Student: What surface does this antibody Fv cover on its target, the tRNA threonylcarbamoyladenosine biosynthesis protein TsaE from Alphaproteobacteria?

Target: MDLKKNFQSKSAVNLFLKDFVNYIKAGHCIFLFGDLGVGKTYFSQQIIKSFTSEEFVSSPTYNIVNTYKYNDDVDILHCDLYRLNSYDEVLELGILDNLNKKILLVEWPNFLEKIIKDPIIFKINFGKTNYERDVIINLPKNFTMIEK

Starting design: VH: EVQLQESGPSLVKPSQTLSLTCSVTGDSVTDYVWSWIRKFPGNKLEYMGYIDEEGGTGYHPSLKSRISITRDTSKNQYYLQLNSVTTEDTATYYCARYPLEYWGQGTSVTVSS VL: DIVLTQSPATLSVTPGDSVSLSCRASQSVYNQFHWYQQKSHESPRLLIKYITTSMSGIPSRFSGSGSGTDFTLSINSVETEDFGMYFCQQAMTPISTFGGGTKLEIK

The two are predicted to dock like this:
Amino acid sequence: MDLKKNFQSKSAVNLFLKDFVNYIKAGHCIFLFGDLGVGKTYFSQQIIKSFTSEEFVSSPTYNIVNTYKYNDDVDILHCDLYRLNSYDEVLELGILDNLNKKILLVEWPNFLEKIIKDPIIFKINFGKTNYERDVIINLPKNFTMIEK
Amino acid sequence: EVQLQESGPSLVKPSQTLSLTCSVTGDSVTDYVWSWIRKFPGNKLEYMGYIDEEGGTGYHPSLKSRISITRDTSKNQYYLQLNSVTTEDTATYYCARYPLEYWGQGTSVTVSS
Amino acid sequence: DIVLTQSPATLSVTPGDSVSLSCRASQSVYNQFHWYQQKSHESPRLLIKYITTSMSGIPSRFSGSGSGTDFTLSINSVETEDFGMYFCQQAMTPISTFGGGTKLEIK
């Protein structure tokens, strides 16, 4: 099942994501695909801010994994897997341990494609203008969302 | 409208360093991801690497030991440096803005003794 | 490494023919897939982004299709201006890869 969204501004993205996070639960994995410079990190950061009330959310590009606490039982892991050279390196990160107690946000998820079943997939595309983004969101089979 | 123009030598000797300049007009080199791509004899394209809005770089694995991409924001230019060239580096070199909608005209570089 | 295999390497046609160019990826690239045209003595030109989206100014005779690992560029009623090289590109990795190209030439 696909949601297709056209965003004309960062404000429009923020408003959508603030509502969208209400449907995300522990055990969900979000893959973010898109060209260089399209805004994968921006989408990830806004999702984290909506969950955690963090005023500042750093990029995981250099740390590979940034961890945020959603509540006593659930962590949010924000991962950028671009710099990894193998699946073994992904295993060494421990991000796949106890997935039912985690929400994963994964930029450049190529190594996880065959491992994570039924992820939430954001396909973020450049639109007609430099400000415009066309986003396709593929939802998991049993994902429950009430659209207005 | 953004325009890109490559400049640099057309002939480089083996073991030397290839240095190319991309001059950009119409956009700032700090506002997009800027790329170097080359086309070999035989019509094969290779994405060599990029410099992003924050000055971060990424390089093709086969080139990472000898490639450098840098920029000069005051001149609105970005650069390719490829060390220790061989005849296998003979190609037409393009600069381009990501997504790869805008390309320079290309500059032909021959590596020969 | 994601390998893109284009076929055929050369396609000889008469103007007016309709043709299909194939590109196969070694693993899924989702919709992060683009087509380029390069005519003699010109720079590459982005034709179609994200599998199916034609760039502004591209004639309607060009269309893209496919998903996952198998992609097709179709040209209905080839015109003499269409001869040249065609390349596919994947953008699933920050360092993208191109296919080996298909040369479209006059028969």
């Amino acid at each position: 099942m696909d949601l297709k969204k056209n965003f004309q501004s960062k404000s429009a993205v923020n408003l959508f994501l603030k509502d969208f996070v209400n449907y995300i639960k522990a055990g969900h994995c979000i893959f973010l695909f898109g060209d260089l410079g399209v805004g994968k990190t921006y989408f990830s950061q806004q999702i984290i801010k909506s969950f955690t009330s963090e005023e500042f959310v750093s990029s995981p590009t250099y740390n590979i994994v940034n961890t945020y606490k959603y509540n006593d039982d659930v962590d949010i892991l924000h991962c950028d897997l671009y710099r990894l050279n193998s699946y073994d390196e992904v295993l060494e990160l421990g991000i796949l341990d106890n997935l039912n107690k985690k929400i994963l946000l994964v930029e450049w998820p190529n190594f996880l494609e065959k491992i994570i079943k039924d992820p939430i997939i954001f396909k973020i595309n450049f639109g007609k203008t430099n400000y415009e983004r066309d986003v396709i969101i593929n939802l998991p089979k049993n994902f429950t969302m009430i659209e207005k | 409208e953004v325009q890109l123009q490559e400049s640099g030598p057309s002939l480089v000797k083996p073991s030397q360093t290839l240095s190319l300049t991309c001059s950009v007009t119409g956009d700032s080199v700090t506002d997009y991801v800027w790329s170097w791509i080359r086309k070999f004899p035989g019509n094969k394209l290779e994405y060599m690497g990029y410099i992003d809005e924050e000055g971060g770089t990424g390089y093709h694995p086969s080139l990472k030991s000898r490639i450098s991409i840098t920029r000069d924001t005051s001149k609105n230019q970005y650069y390719l440096q490829l060390n220790s060239v061989t005849t296998e580096d003979t190609a037409t070199y393009y600069c381009a803005r990501y997504p790869l909608e805008y390309w320079g005209q290309g500059t032909s570089v021959t590596v020969s003794s | 490494d994601i390998v893109l295999t284009q076929s055929p390497a050369t396609l000889s046609v008469t103007p007016g023919d309709s043709v299909s160019l194939s590109c196969r990826a070694s693993q899924s690239v989702y919709n992060q897939f683009h087509w380029y045209q390069q005519k003699s003595h010109e720079s590459p030109r982005l034709l179609i982004k994200y599998i199916t989206t034609s760039m502004s100014g591209i004639p309607s005779r060009f269309s893209g299709s496919g998903s996952g690992t198998d992609f097709t560029l179709s040209i209905n009623s080839v015109e003499t201006e269409d001869f040249g090289m065609y390349f596919c590109q994947q953008a699933m990795t920050p360092i993208s890869t191109f296919g080996g190209g298909t040369k479209l030439e006059i028969k």

Tutor: It covers mostly loops and an adjoining strand, centred on target D35 and L36, with Y82, W108, K123 and F126 around them. All structures and outcomes here are computed predictions, untested by experiment. Numbering runs sequentially along each chain, not by an antibody scheme. The reference is the best design so far.

Student: Rate this combination for binding: heavy-chain G to D at position 58, with light-chain N to D at position 31 and Q to N at position 32.

Tutor: Highly beneficial, the predictions say. Heavy-chain D58 forms a salt bridge with target R83, where glycine had no stable contact. Light-chain D31 turns packing against target K123 into a salt bridge and hydrogen-bonds to N125. Light-chain N32 trades contacts with target G34 and the D35 backbone for hydrogen bonds to D35 and K123. Pairing acids with the target's basic residues plausibly helps, though the credit is shared. This becomes the reference.

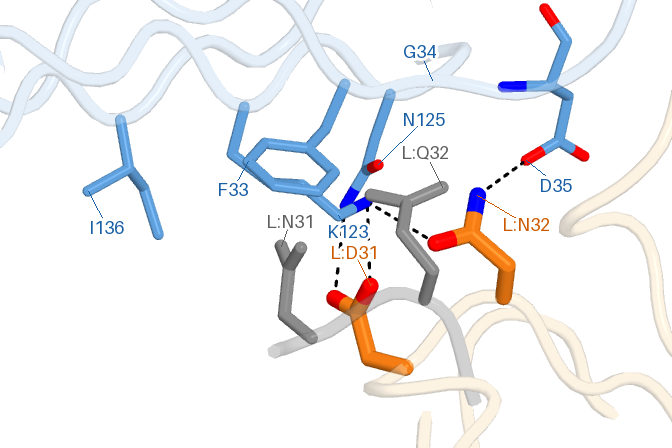
Light-chain Q to N at position 32 and N to D at position 31 near target D35, K123 and N125, with old side chains gray, new ones orange and target residues blue. Each close-up shows one of several predicted models, with close polar atoms joined by dashes; the discussion ignores those that don't recur across predictions.

Student: Does heavy-chain Y to Q at position 98 raise, lower or preserve binding?

Tutor: It raises predicted binding and is carried forward. Both the aromatic ring and the smaller amide rest against target L36, so the contacts leave the gain unexplained.

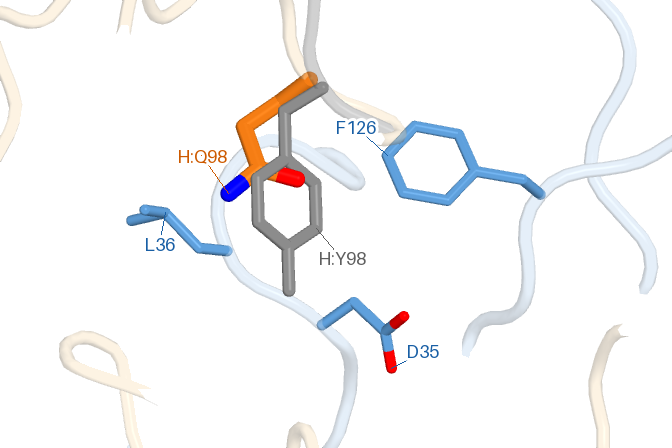
Heavy-chain Y to Q at position 98, with target D35, L36 and F126.

Student: Is light-chain Y to D at position 30 likely to gain or lose affinity?

Tutor: It is predicted to lose a great deal. Tyrosine has no persistent contact in the reference, and aspartate only grazes target K123, so the contacts offer no clear cause.

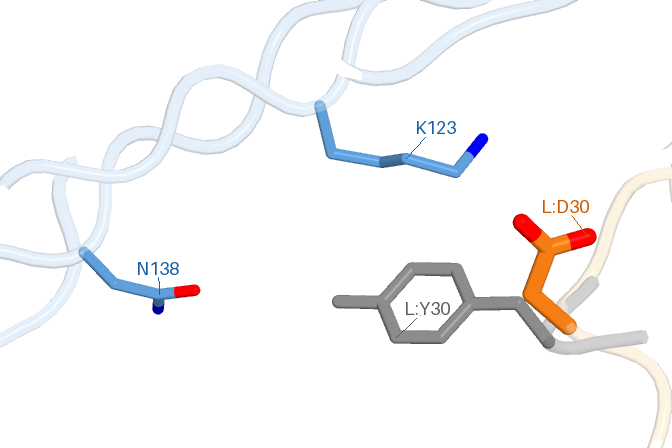
Light-chain Y to D at position 30, with target K123 and N138.

Student: Determine whether binding rises after light-chain Y to R at position 50.

Tutor: No, modelled binding falls. Tyrosine lies against target D35, N125 and F126 and hydrogen-bonds to the F126 backbone; arginine keeps only the N125 contact. Light-chain D31 and N32 also lose their links to target K123, suggesting that the ring supports this neighbouring polar network.

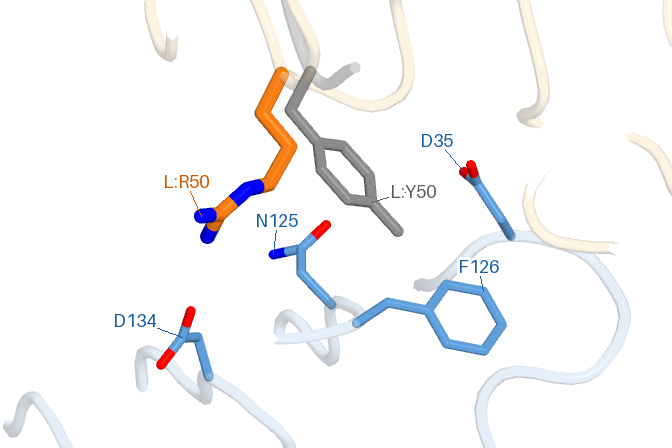
Light-chain Y to R at position 50, with target D35, N125 and F126.

Student: Does heavy-chain P to R at position 99 undermine what the reference does well?

Tutor: Yes, severely, in the prediction. Arginine retains proline's packing against target F126 and adds a hydrogen bond to the G127 backbone, but light-chain D31 and N32 lose their bonds to target K123. That loss may outweigh the local gain.

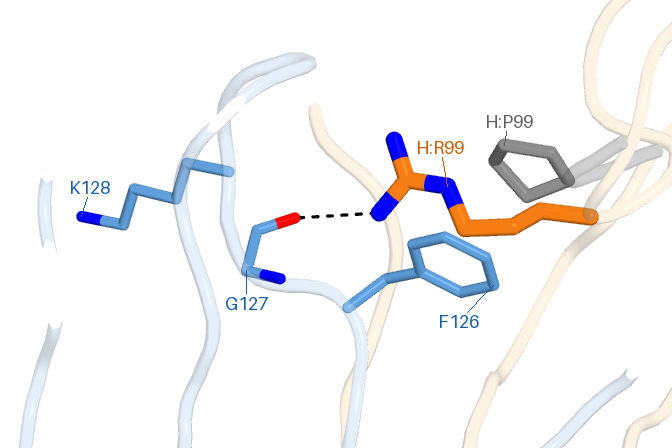
Heavy-chain P to R at position 99, with target F126, G127 and K128.

Student: How would you rate light-chain N to Q at position 32?

Tutor: Harmful to predicted binding. Restoring glutamine swaps the hydrogen bonds to target D35 and K123 for contacts with G34 and the D35 backbone, and light-chain D31 loses its salt bridge. Both residues are amides, so asparagine's shorter reach probably fits better.

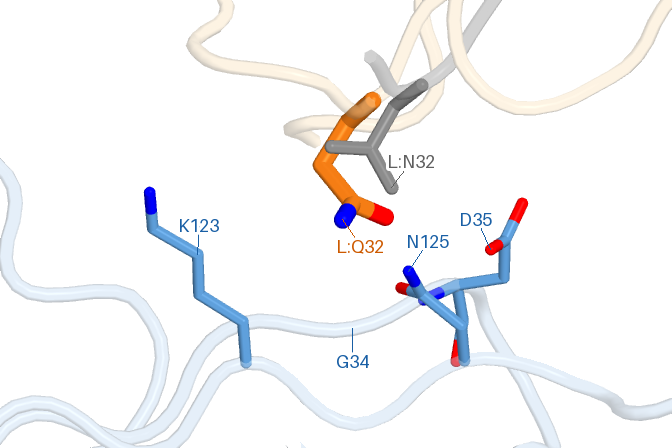
Light-chain N to Q at position 32, with target G34, D35 and K123.

Student: Indicate how binding responds to heavy-chain Y to N at position 32, plus light-chain D to N at position 31, N to Q at position 32 and A to S at position 91.

Tutor: Computed binding drops sharply. Light-chain S91 replaces packing against target D35 with a hydrogen bond, but light-chain H34 loses its own bond there, and light-chain N31 and Q32 give up the bonds to target K123. Heavy-chain position 32 stays marginal. Releasing that lysine is a plausible cost, though no change is isolated.

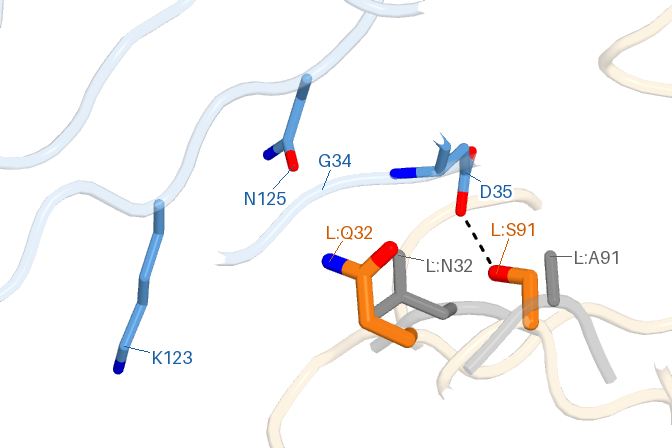
Light-chain N to Q at position 32 and A to S at position 91, with target G34, D35 and K123.

Student: Assess affinity after heavy-chain T to F at position 57, with light-chain Y to Q at position 30 and N to D at position 32.

Tutor: A loss is expected. Light-chain D32 makes a salt bridge with target K123 but puts negative charge beside D35, formerly a hydrogen-bond partner, which probably repels it. Heavy-chain F57 loses a backbone bond to target Y62, and heavy-chain D58 its salt bridge with target R83. Light-chain Q30 makes only glancing contacts.

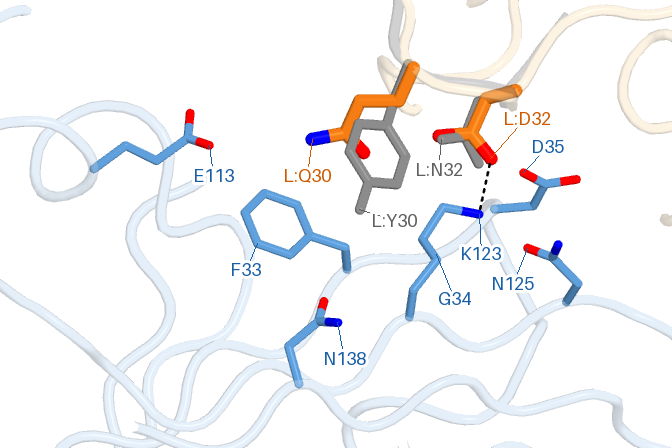
Light-chain N to D at position 32 and Y to Q at position 30, with target D35, E113 and K123.

Student: Does binding rise with light-chain D to N at position 31, N to Q at position 32, F to L at position 33 and T to Q at position 93?

Tutor: No, it is predicted to fall steeply. The salt bridge and hydrogen bond to target K123 disappear again. Light-chain positions 33 and 93 have little or no target contact before or after, although indirect effects remain possible.

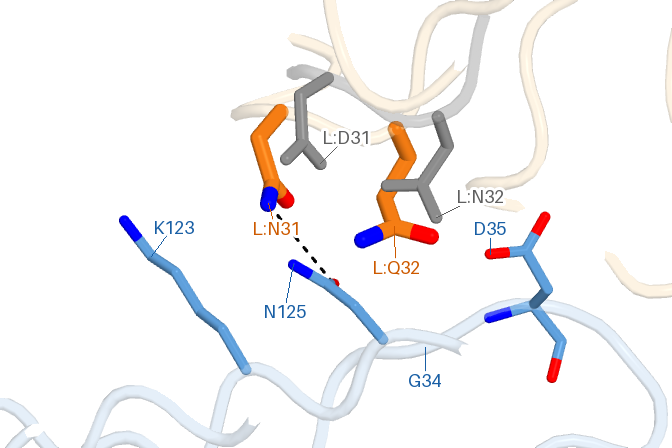
Light-chain N to Q at position 32 and D to N at position 31, with target D35, K123 and N125.

Student: Take heavy-chain D to K at position 52 and R to Y at position 97, with light-chain A to L at position 91 and P to G at position 94. Does this variant undermine the reference?

Tutor: Yes, modelled binding is much weaker. Light-chain G94 loses proline's packing against target Y82 and W108, perhaps also loosening its loop. Light-chain L91 reaches beyond target D35 to L36, while heavy-chain Q98 loses its contact there. Heavy-chain Y97 still bonds to target N130, and heavy-chain position 52 remains unengaged.

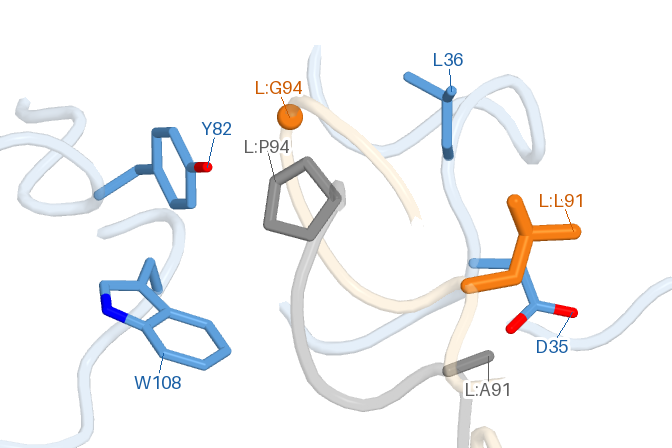
Light-chain A to L at position 91 and P to G at position 94, with target D35, L36, Y82 and W108.

Student: Rate heavy-chain Q to R at position 98.

Tutor: Harmful, by the prediction. Arginine keeps the contact with target L36 and adds a salt bridge to D35. However, light-chain N32 loses its bonds to target D35 and K123, and light-chain D31 its salt bridge. The new charge pair seems to compete with the existing network.

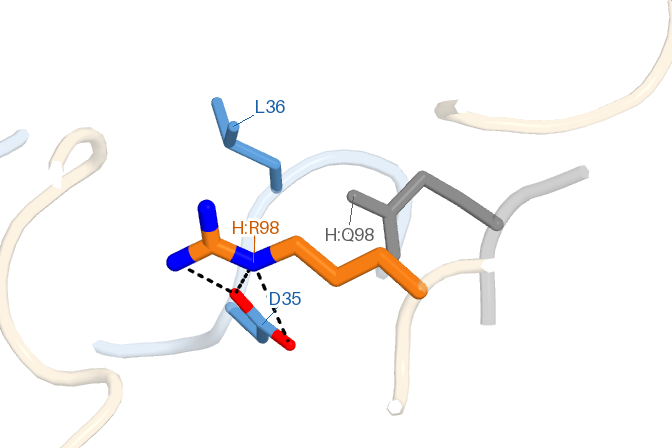
Heavy-chain Q to R at position 98, with target D35 and L36.

Student: Is binding raised, lowered or preserved by heavy-chain T to I at position 57, with light-chain Y to H at position 50 and P to N at position 94?

Tutor: Greatly lowered, as modelled. Light-chain H50 holds only target N125, as arginine did, and light-chain D31 and N32 lose hydrogen bonds. Heavy-chain I57 drops a backbone bond to target R83. Light-chain N94 still lies against target Y82 and W108, making the missing tyrosine a likelier suspect.

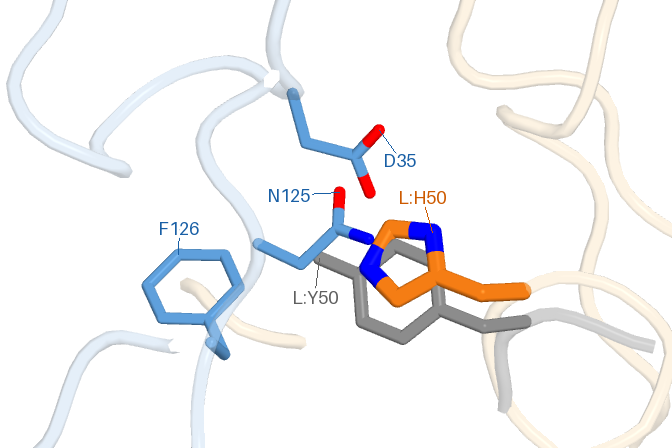
Light-chain Y to H at position 50, with target D35, N125 and F126.

Student: Would heavy-chain Q to P at position 98, with light-chain Y to D at position 50 and P to F at position 94, gain or lose affinity?

Tutor: A large loss is predicted. The old residues contact target D35, L36, F126, Y82 and W108, among others. This variant cannot be placed reliably on the target, so its new contacts are unknown.

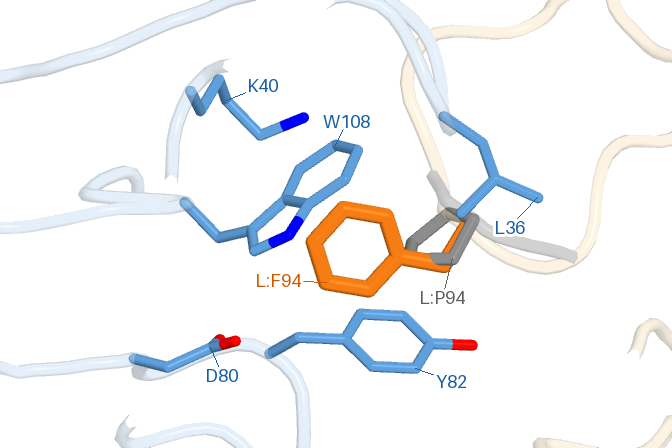
Light-chain P to F at position 94, laid onto the reference's pose, with target D80, Y82 and W108.

Student: Determine whether binding rises after heavy-chain Y to F at position 32 and Y to R at position 50, with light-chain T to V at position 93.

Tutor: No, predicted binding falls far, again without a trustworthy arrangement of the complex. Heavy-chain Y50 sits against target L36 in the reference, while the other two positions merely brush the target. A charge beside that leucine may be costly, but this is conjecture.

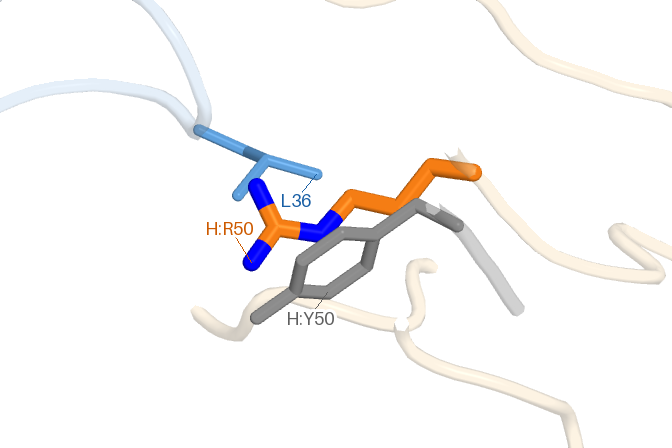
Heavy-chain Y to R at position 50, with target L36.

Student: Consider heavy-chain G to K at position 56, with light-chain A to T at position 91, T to S at position 93 and P to R at position 94. Does this undermine the reference?

Tutor: No, it builds on it, improving predicted binding, and becomes the reference. Where glycine only skimmed target Y62, heavy-chain K56 packs against it and hydrogen-bonds to target S58 and the S59 backbone. Heavy-chain E54 gains a bond to target Q45. Light-chain T91 adds a hydrogen bond to its packing against target D35, while light-chain S93 stays peripheral. Light-chain R94 preserves contact with target Y82 and W108 and forms a salt bridge with D80, despite R83's positive charge nearby. Long side chains seem to supply both packing and polar partners here, though no single change can be credited.

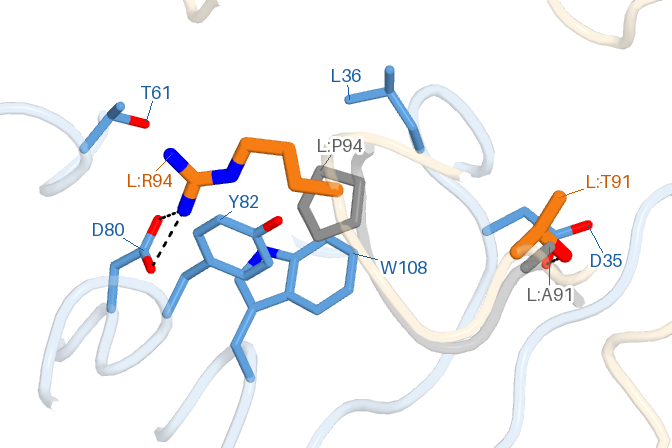
Light-chain P to R at position 94 and A to T at position 91, with target D35, D80, Y82 and W108.

Student: Rate heavy-chain K to S at position 56, T to K at position 57, R to N at position 97 and P to F at position 99.

Tutor: Harmful to computed binding. Heavy-chain S56, presumably too short, loses the bonds to target S58 and S59. Heavy-chain K57 loses the backbone bond to target Y62, and heavy-chain N97 the bond to target N130. Heavy-chain F99 meets target F126 as proline did. The lost hydrogen bonds may together explain the decline.

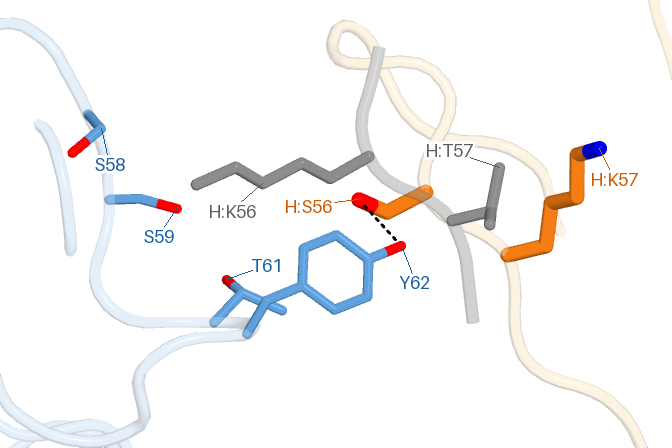
Heavy-chain K to S at position 56 and T to K at position 57, with target S58, S59 and Y62.

Student: Which design is best overall?

Tutor: The one carrying heavy-chain K56, D58 and Q98 with light-chain D31, N32, T91, S93 and R94. Its interface is confidently modelled, and its predicted binding far exceeds the starting design's.

Final design: VH: EVQLQESGPSLVKPSQTLSLTCSVTGDSVTDYVWSWIRKFPGNKLEYMGYIDEEGKTDYHPSLKSRISITRDTSKNQYYLQLNSVTTEDTATYYCARQPLEYWGQGTSVTVSS VL: DIVLTQSPATLSVTPGDSVSLSCRASQSVYDNFHWYQQKSHESPRLLIKYITTSMSGIPSRFSGSGSGTDFTLSINSVETEDFGMYFCQQTMSRISTFGGGTKLEIK

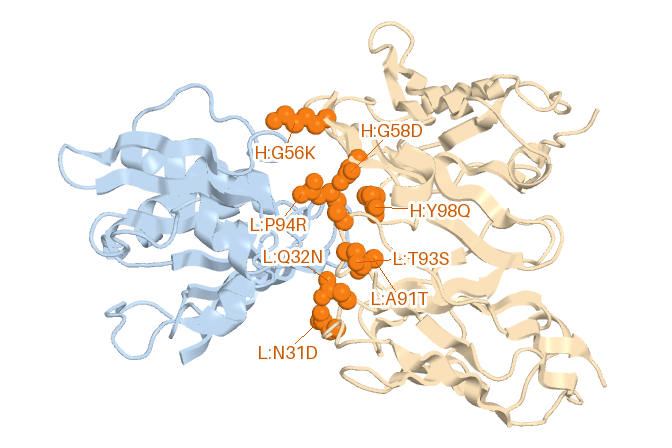
The final complex, with the target pale blue, the binder pale orange and side chains that differ from the start as orange spheres.

Student: What does this target want from a binder?

Tutor: The predictions favor a polar network around target D35, K123 and N125: an acid at light-chain 31, a short amide at light-chain 32 and tyrosine at light-chain 50, joined in the best design by light-chain T91. They favor uncharged packing from heavy-chain V33, Y50 and Q98 against target L36, and from heavy-chain P99 against target F126.

Grouped changes also support an acid at heavy-chain 58 facing target R83, lysine at heavy-chain 56 reaching target S58 and Y62, and arginine at light-chain 94 spanning target D80, Y82 and W108. The predictions discourage aspartate at light-chain 30, replacing light-chain Y50, and arginine at heavy-chain 98 or 99, where a new bond comes with a lost hold on target K123.